# Nanobody replacements against a bacterial DUF1902 domain-containing protein

The target is a bacterial DUF1902 domain-containing protein: MRTLKVQALWDGEAGVWVAESDDVPGLATEAATLEELLAKLAVMVPELLEENGVALELPVELRLEATRPLVFS

The starting nanobody, numbered sequentially along the chain: QVQLVESGGGLVQAGGSLRLSCAASGSISSDNTMGWYRQAPGKQRELVATITRRGSADYADSVKGRFTISRDNAKNTVYLQMNSLKPEDTAVYYCRHREFQGLLLLSYWGQGTQVTVSS

Structure prediction before any mutation:
Amino acid sequence: MRTLKVQALWDGEAGVWVAESDDVPGLATEAATLEELLAKLAVMVPELLEENGVALELPVELRLEATRPLVFS
Amino acid sequence: QVQLVESGGGLVQAGGSLRLSCAASGSISSDNTMGWYRQAPGKQRELVATITRRGSADYADSVKGRFTISRDNAKNTVYLQMNSLKPEDTAVYYCRHREFQGLLLLSYWGQGTQVTVSS
């Protein structure tokens, strides 16, 4: 099974999660929640892989890794 | 609908520079990404660079450090500054616009502009 890694980074000024990936060239989108981000990724990732000429055999797994800074006092 | 108009291609000597422009017009969603792909004769189209409305950019390894993508949101225009050009950069460069309207992904291509780098 092929696993595609996507990083979700929190942009605190904009209040959104920003998606990026080394496994999916050209991937860039954002959403206010991780749930919305995953919904957009489910649509965008297959289109980008097809456009980039990547032949995928199913099943393919999307691994979303979310990073958000914590502030301790 | 979105229409894309590309410009800035041409013939340049190796080591030279070109600046491509792509203006988007029509009904444009705020969650959009613009970018550039290229296709050399007999090769598959490949990604060159992308940039989100917020300015987050991504580059193909082959152009990192030489190409810079930028955009002017007021004009809905994306630019590709290409420095230190090499003969292998010779290709038709296509503008790409992707946007979400809700969860619907809409995608548009420009007609392409030729870049030729002579040795």
């Amino acid at each position: 099974m092929r696993t595609l890694k996507v990083q979700a980074l929190w942009d605190g000024e904009a209040g959104v999660w920003v998606a990026e990936s080394d496994d999916v060239p050209g991937l860039a989108t954002e959403a206010a929640t991780l749930e919305e981000l995953l919904a957009k990724l489910a649509v965008m990732v297959p289109e980008l892989l097809e456009e980039n000429g990547v032949a995928l055999e199913l099943p393919v797994e999307l691994r979303l890794e979310a990073t958000r800074p914590l502030v301790f006092s | 609908q979105v229409q894309l108009v590309e410009s800035g291609g041409g013939l340049v000597q190796a080591g030279g520079s070109l600046r491509l422009s792509c203006a988007a017009s029509g009904s444009i969603s705020s969650d959009n990404t613009m970018g550039w792909y290229r296709q050399a004769p007999g090769k598959q189209r490949e990604l060159v660079a992308t940039i989100t409305r917020r300015g987050s950019a991504d580059y193909a390894d082959s152009v990192k450090g030489r190409f810079t993508i930028s955009r002017d949101n007021a004009k809905n225009t994306v630019y590709l500054q290409m420095n230190s050009l090499k003969p292998e950069d010779t290709a038709v460069y296509y503008c790409r616009h992707r946007e979400f309207q809700g969860l619907l992904l809409l995608s548009y291509w420009g007609q392409g502009t030729q870049v030729t780098v002579s040795s």

Every structure and every effect on binding described here comes from computation rather than experiment.

## Mutant 1

The binder's CDR2 receives serine in place of Thr52, tyrosine in place of Arg54 and asparagine in place of Asp58. On the target, Thr52 rests against Ala28, Arg54 forms salt bridges with Asp11 and Glu30, and Asp58 grazes Ser21 and Gly26. Given these replacements, the binder is predicted to bind better, and this becomes the parent sequence.

Ser52 keeps the Ala28 contact and hydrogen-bonds to Glu30. Tyr54 trades the salt bridges for packing against Ala14, Val16 and Glu30, while Asn58 meets Gly26 and bonds to the Leu27 backbone. Neutral polar groups and an aromatic ring may suit this partly nonpolar surface, though their contributions cannot be separated.

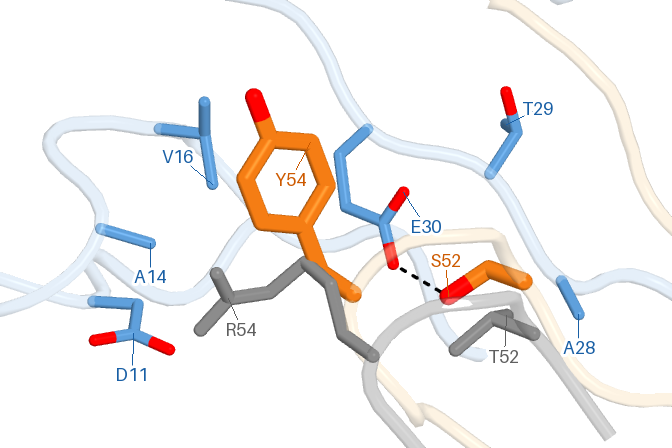
Tyrosine in place of Arg54 and serine in place of Thr52 near target Ala14, Val16, Ala28 and Glu30, with old side chains gray, new ones orange and target residues blue. Only one of the repeated predictions is pictured each time, with dashes for its possible hydrogen bonds; the text follows the consensus of the predictions, so the two can differ.

## Mutant 2

Isoleucine goes in place of Thr50, which hydrogen-bonds to the target's Gly26 backbone, and phenylalanine in place of Tyr54, which covers Ala14, Val16 and Glu30. Against the parent sequence, the pair lowers predicted affinity.

Phe54 packs as tyrosine does, but Ile50 has no hydroxyl and only brushes Gly26 and Ala28. Binder Tyr37 also loses target Asn52. The missing bond at position 50 is a plausible cause.

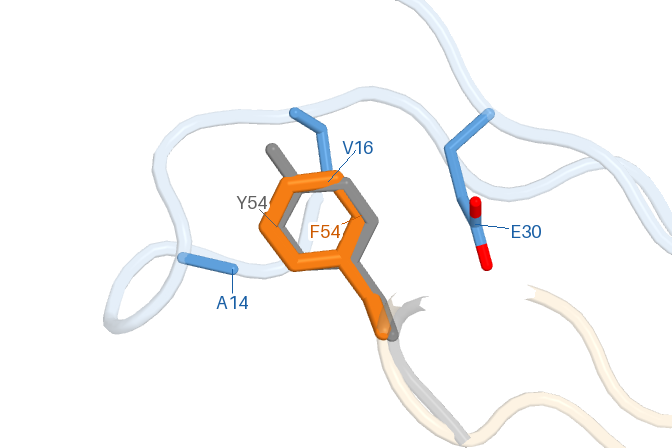
Phenylalanine in place of Tyr54, with target Ala14, Val16 and Glu30.

## Mutant 3

CDR3 takes lysine in place of Arg96 and leucine in place of Phe100. Arg96 pairs with the target's Glu47 and Glu51, and Phe100 lies against Lys40, Val43 and Met44 on the same helix. On this prediction, binding would be weaker.

Lys96 preserves both salt bridges, whereas Leu100 no longer reaches Val43. The smaller side chain may cover the helix less well, although contacts also shift around binder Tyr37 and Tyr54.

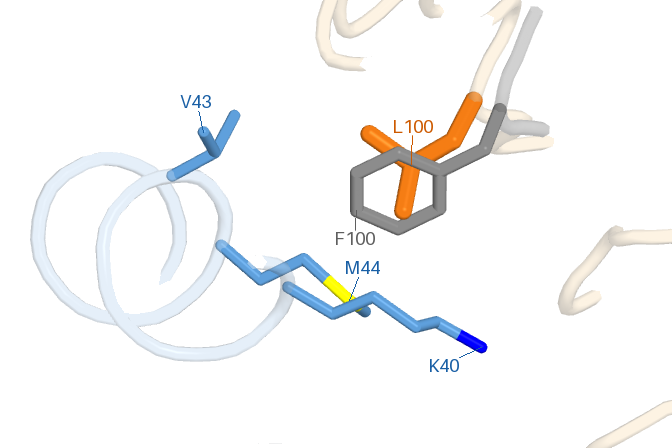
Leucine in place of Phe100, with target Lys40, Val43 and Met44.

## Mutant 4

This mutant has tyrosine in place of Arg53, which hardly contacts the target's Glu30, and threonine in place of Ala57, which has no lasting target contact. In the modelled complex it binds more favorably and becomes the parent sequence.

Thr57 still makes no steady contact, but the backbones of Tyr53 and Tyr54 now hydrogen-bond to Glu30. Binder Asn58 adds a bond to the target's Gly26 backbone. These main-chain bonds suggest a better-seated CDR2.

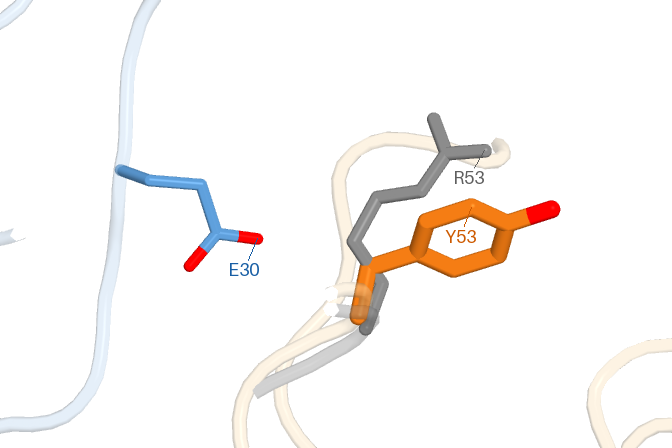
Tyrosine in place of Arg53, with target Glu30.

## Mutant 5

The only replacement is tryptophan in place of Phe100, the ring on target Lys40, Val43 and Met44. Its computed effect appears neutral, and the parent sequence keeps phenylalanine.

Trp100 touches the same residues, while binder Leu105 loses its packing on Met44. The patch seems to accept either aromatic ring without rewarding extra size.

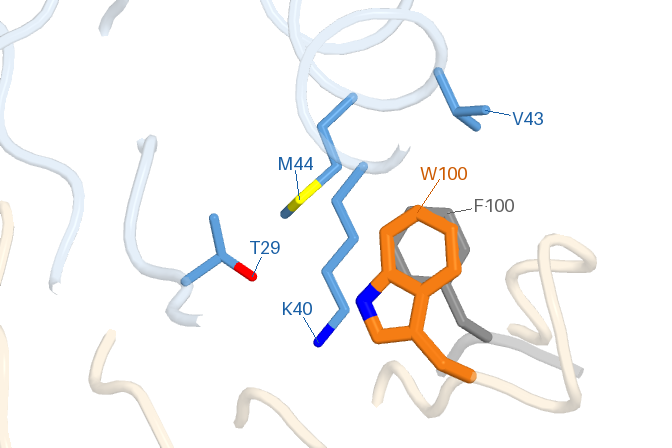
Tryptophan in place of Phe100, with target Thr29, Lys40, Val43 and Met44.

## Mutant 6

Asparagine goes in place of Ser52, which sits against the target's Ala28 and bonds to Glu30. With this replacement, the binder is expected to bind far worse.

No reliable pose emerges, so there are no new contacts to inspect. Serine and the original threonine both fit here, suggesting that the site needs a short, hydroxyl-bearing side chain.

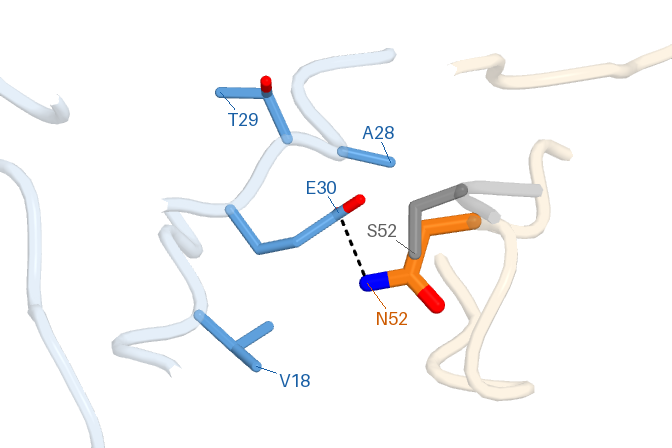
Asparagine in place of Ser52, with target Val18, Ala28, Thr29 and Glu30.

## Mutant 7

The binder takes histidine in place of Ser52, proline in place of Arg98 and methionine in place of Leu105. On the target, Ser52 contacts Ala28 and Glu30, Arg98 pairs with Glu47 and Glu51, and Leu105 lies on Val43 and Met44. Relative to the parent sequence, predicted affinity falls sharply.

The binder cannot be placed with confidence. Histidine could crowd position 52 and proline could distort CDR3, but neither is tested alone.

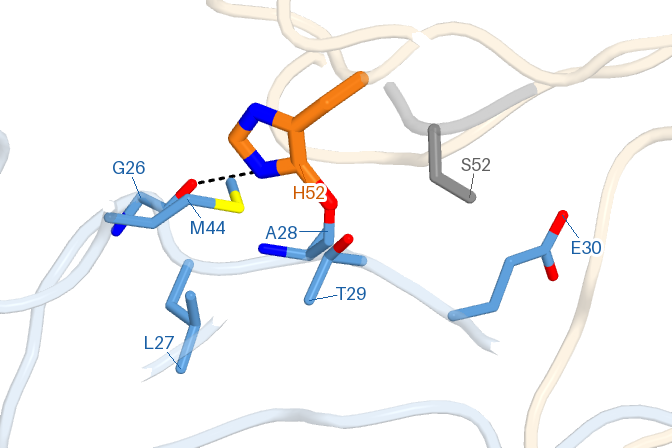
Histidine in place of Ser52, with target Ala28, Glu30 and nearby residues.

## Mutant 8

Here arginine stands in place of Thr50, a partner of the target's Gly26 backbone, and tyrosine in place of Arg96, which pairs with Glu47 and Glu51. The prediction is for much weaker binding.

Arg50 keeps the Gly26 bond and reaches Leu48 and Glu51, but Tyr96 makes no stable contact. Binder Leu47, Tyr53 and Leu103 lose their contacts with target Pro25, Glu30 and Ala39, respectively. The new salt bridge to Glu51 apparently cannot offset losses across the interface.

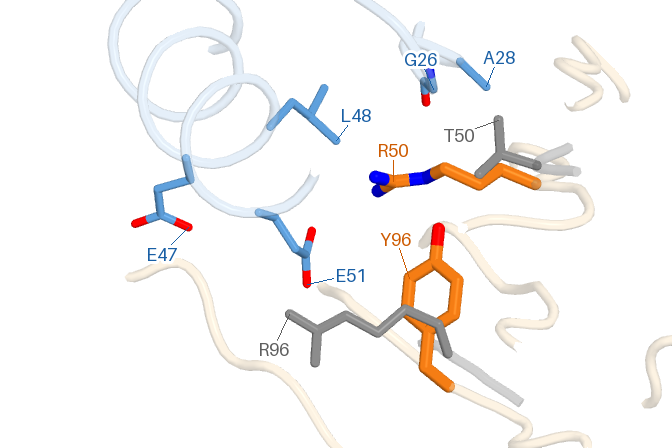
Arginine in place of Thr50 and tyrosine in place of Arg96, with target Gly26, Glu47, Leu48 and Glu51.

## Mutant 9

Alanine goes in place of Asn58, which hydrogen-bonds to the target backbone at Gly26 and Leu27. The modelled mutant binds far less favorably than the parent sequence.

Ala58 still touches Gly26 but cannot make either bond, and binder Leu47, Thr50 and Tyr53 also lose contacts. As the sole replacement, it points to the asparagine amide as an anchor for this part of the interface.

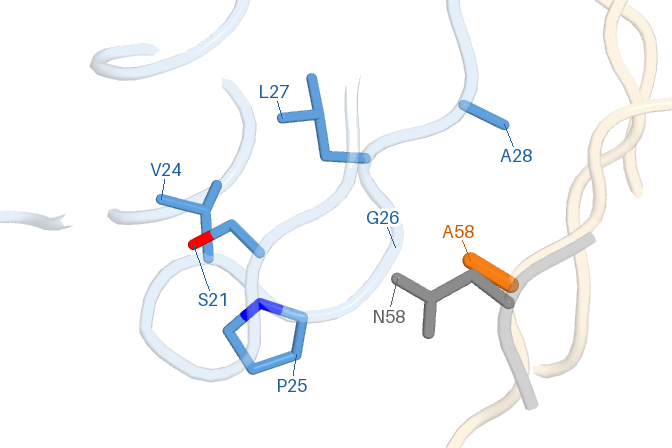
Alanine in place of Asn58, with target Pro25, Gly26, Leu27 and nearby residues.

## Mutant 10

This mutant carries leucine in place of Arg98, which forms salt bridges with the target's Glu47 and Glu51. The replacement appears to boost predicted binding, giving a new parent sequence.

Leu98 only skims Met44, Glu47 and Leu48. Binder Leu105 regains packing on Glu47, while Tyr37 and Arg96 lose their polar bonds to Glu51. The contacts do not readily explain the gain, though leucine may be easier than arginine to accommodate beside the helix's nonpolar residues.

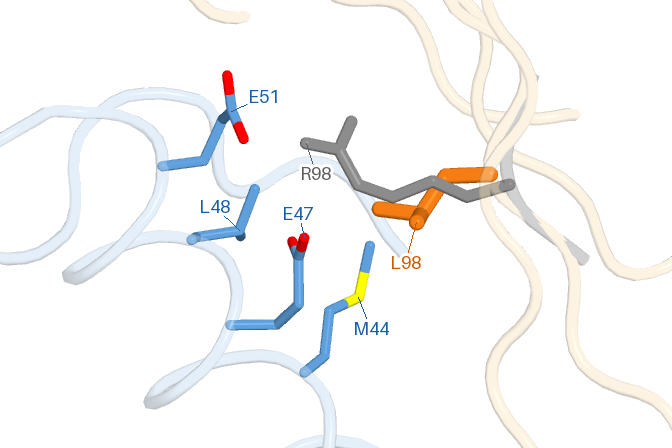
Leucine in place of Arg98, with target Met44, Glu47, Leu48 and Glu51.

## Mutant 11

Phenylalanine goes in place of both Ile51 and Leu98, and aspartate in place of Leu103. Ile51 grazes the target's Ala28, Leu98 lightly meets Met44, Glu47 and Leu48, and Leu103 rests on Ala39. So changed, the binder is predicted to bind much worse.

No dependable pose results. A charge against nonpolar Ala39 could be costly, as could either bulky ring.

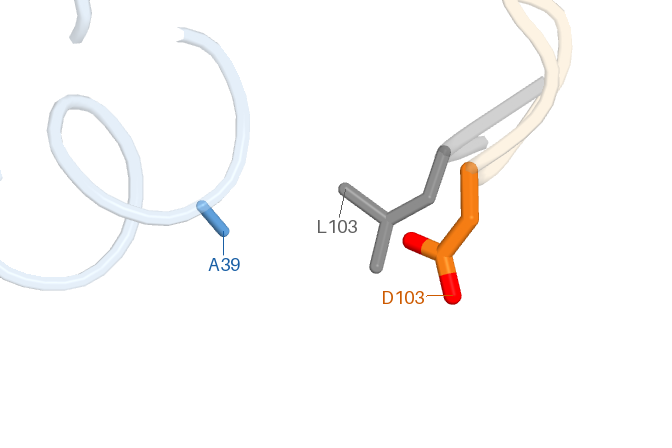
Aspartate in place of Leu103, overlaid on the parent's pose beside target Ala39.

## Mutant 12

The replacements are aspartate in place of Asn58, which bonds to the target backbone at Gly26 and Leu27, and alanine in place of Leu98, near Met44, Glu47 and Leu48. From the parent's baseline, computed affinity drops steeply.

The binder's placement is uncertain. Aspartate, also present in the starting sequence, lacks asparagine's hydrogen-bond donor, and alanine may leave a gap by the helix. Either could contribute.

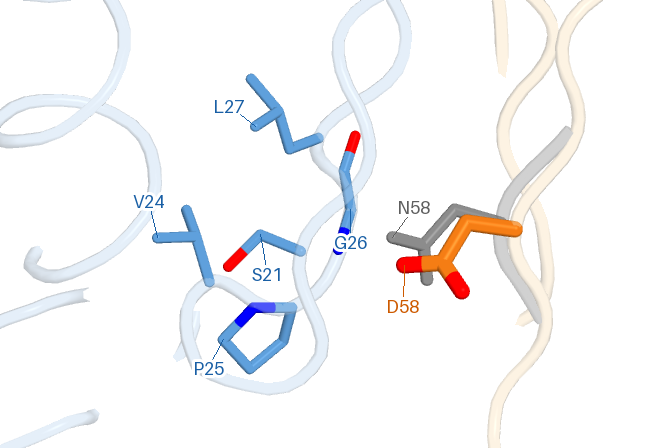
Aspartate in place of Asn58, overlaid on the parent's pose near target Pro25, Gly26 and Leu27.

## Mutant 13

Glutamate goes in place of Leu98, which sits loosely against the target's Met44, Glu47 and Leu48. On this prediction, binding would be far weaker.

The model finds no convincing pose. Repulsion from the target's Glu47 and Glu51 is a likely reason, since positive arginine and neutral leucine are both accommodated here.

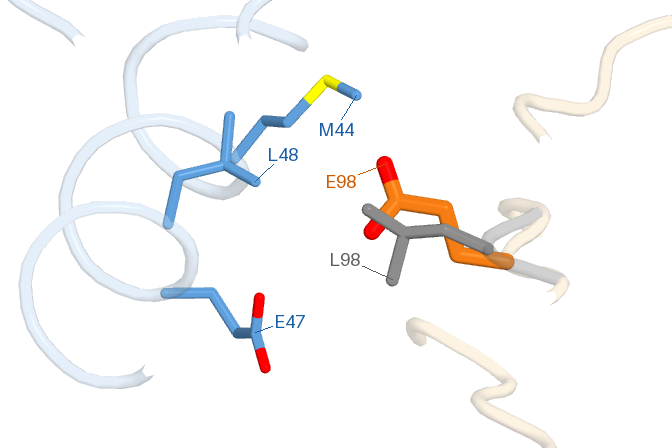
Glutamate in place of Leu98, overlaid on the parent's pose with target Met44, Glu47 and Leu48.

## Mutant 14

CDR2 receives threonine in place of Ser52, serine in place of Tyr53 and aspartate in place of Asn58. Ser52 and the Tyr53 backbone bond to the target's Glu30, and Asn58 to the Gly26 and Leu27 backbone. In the computed complex, this mutant binds far less favorably.

The binder adopts a different pose, with Thr52 against target Ala39 and neither Ser53 nor Asp58 in steady contact. Disturbing both CDR2 anchoring sites together may explain the shift.

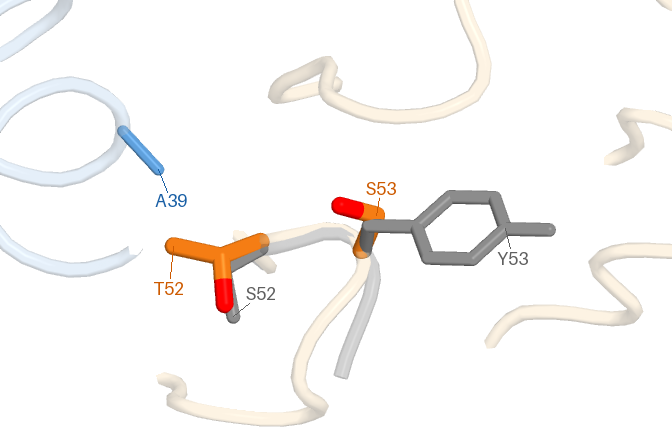
Threonine in place of Ser52 and serine in place of Tyr53, with the parent overlaid on the mutant's pose near target Ala39.

## Mutant 15

The binder takes asparagine in place of Thr50, tryptophan in place of Tyr53 and aspartate in place of Tyr54. Thr50 bonds to the target's Gly26, both tyrosine backbones bond to Glu30, and Tyr54 covers Ala14 and Val16. The combination appears to compromise predicted binding severely.

No trustworthy pose is found. Asp54 would remove the ring and bring negative charge near target Asp11 and Glu30, though the other replacements may matter too.

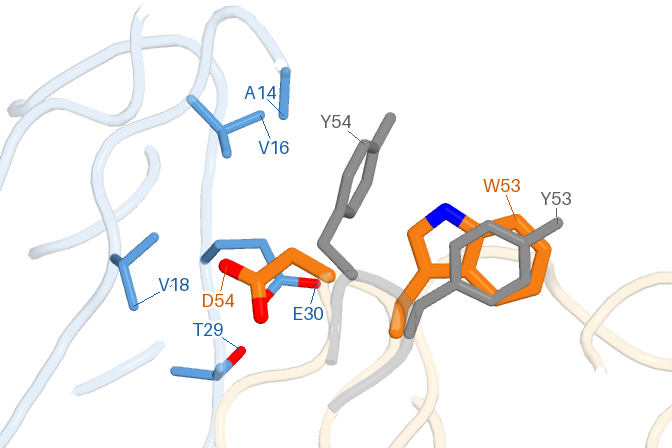
Aspartate in place of Tyr54 and tryptophan in place of Tyr53, overlaid on the parent's pose near target Ala14, Val16 and Glu30.

## Mutant 16

Glutamate goes in place of both Asp31, in CDR1, and Asn58. Asp31 pairs with the target's Lys40 but lies close to Glu36, while Asn58 holds the Gly26 and Leu27 backbone. With these replacements, the binder is expected to bind far worse.

Its position on the target is unresolved. Glu58 cannot donate asparagine's hydrogen bonds, and the longer Glu31 might approach Glu36 more closely.

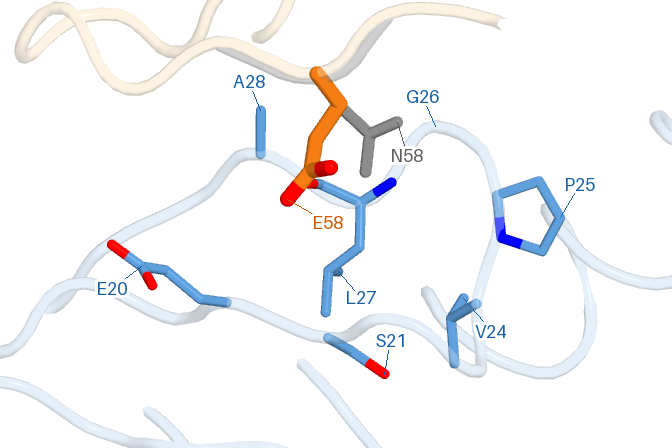
Glutamate in place of Asn58, overlaid on the parent's pose near target Pro25, Gly26 and Leu27.

## What the target wants from a binder

The best design is mutant 10, which carries Ser52, Tyr53, Tyr54, Thr57, Asn58 and Leu98. It has a confidently modelled interface and far better predicted binding than the starting nanobody.

Its sequence is: QVQLVESGGGLVQAGGSLRLSCAASGSISSDNTMGWYRQAPGKQRELVATISYYGSTNYADSVKGRFTISRDNAKNTVYLQMNSLKPEDTAVYYCRHLEFQGLLLLSYWGQGTQVTVSS

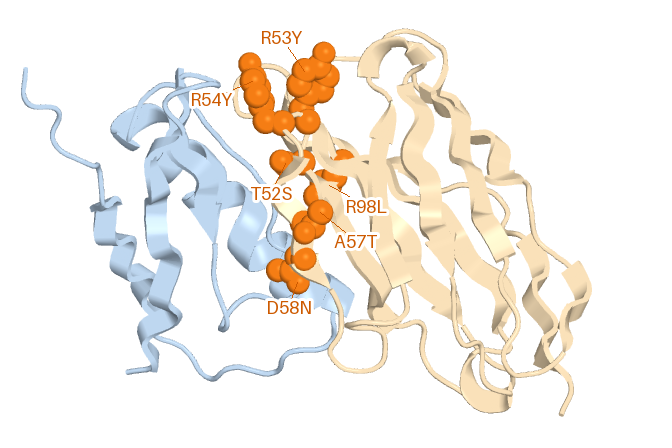
The final complex, with the target pale blue, the binder pale orange and side chains that differ from the start as orange spheres.

In CDR2, the predictions favor short, neutral hydrogen-bonding side chains: Thr50 and Asn58 for the target backbone around Gly26 and Leu27, and Ser52 for Glu30. Single replacements support Ser52 and Asn58 most directly. Tyr54 supplies a ring for target Ala14 and Val16, and joins Tyr53 in bonding to Glu30 through the main chain.

Along the target helix, they favor an aromatic residue at binder position 100 for Lys40, Val43 and Met44, with leucines at 98, 103 and 105. Binder Asp31 and Arg96 pair with target Lys40 and Glu47, and framework Tyr37, Arg45 and Trp109 gather around Glu51.

The predictions argue against asparagine at binder position 52, loss of the amide at 58 and negative charge at 98. Acidic residues at 54 and 103 are also suspect, although they are tested only in combination. Salt bridges alone are a poor guide, since the favored design gives up those of both Arg54 and Arg98.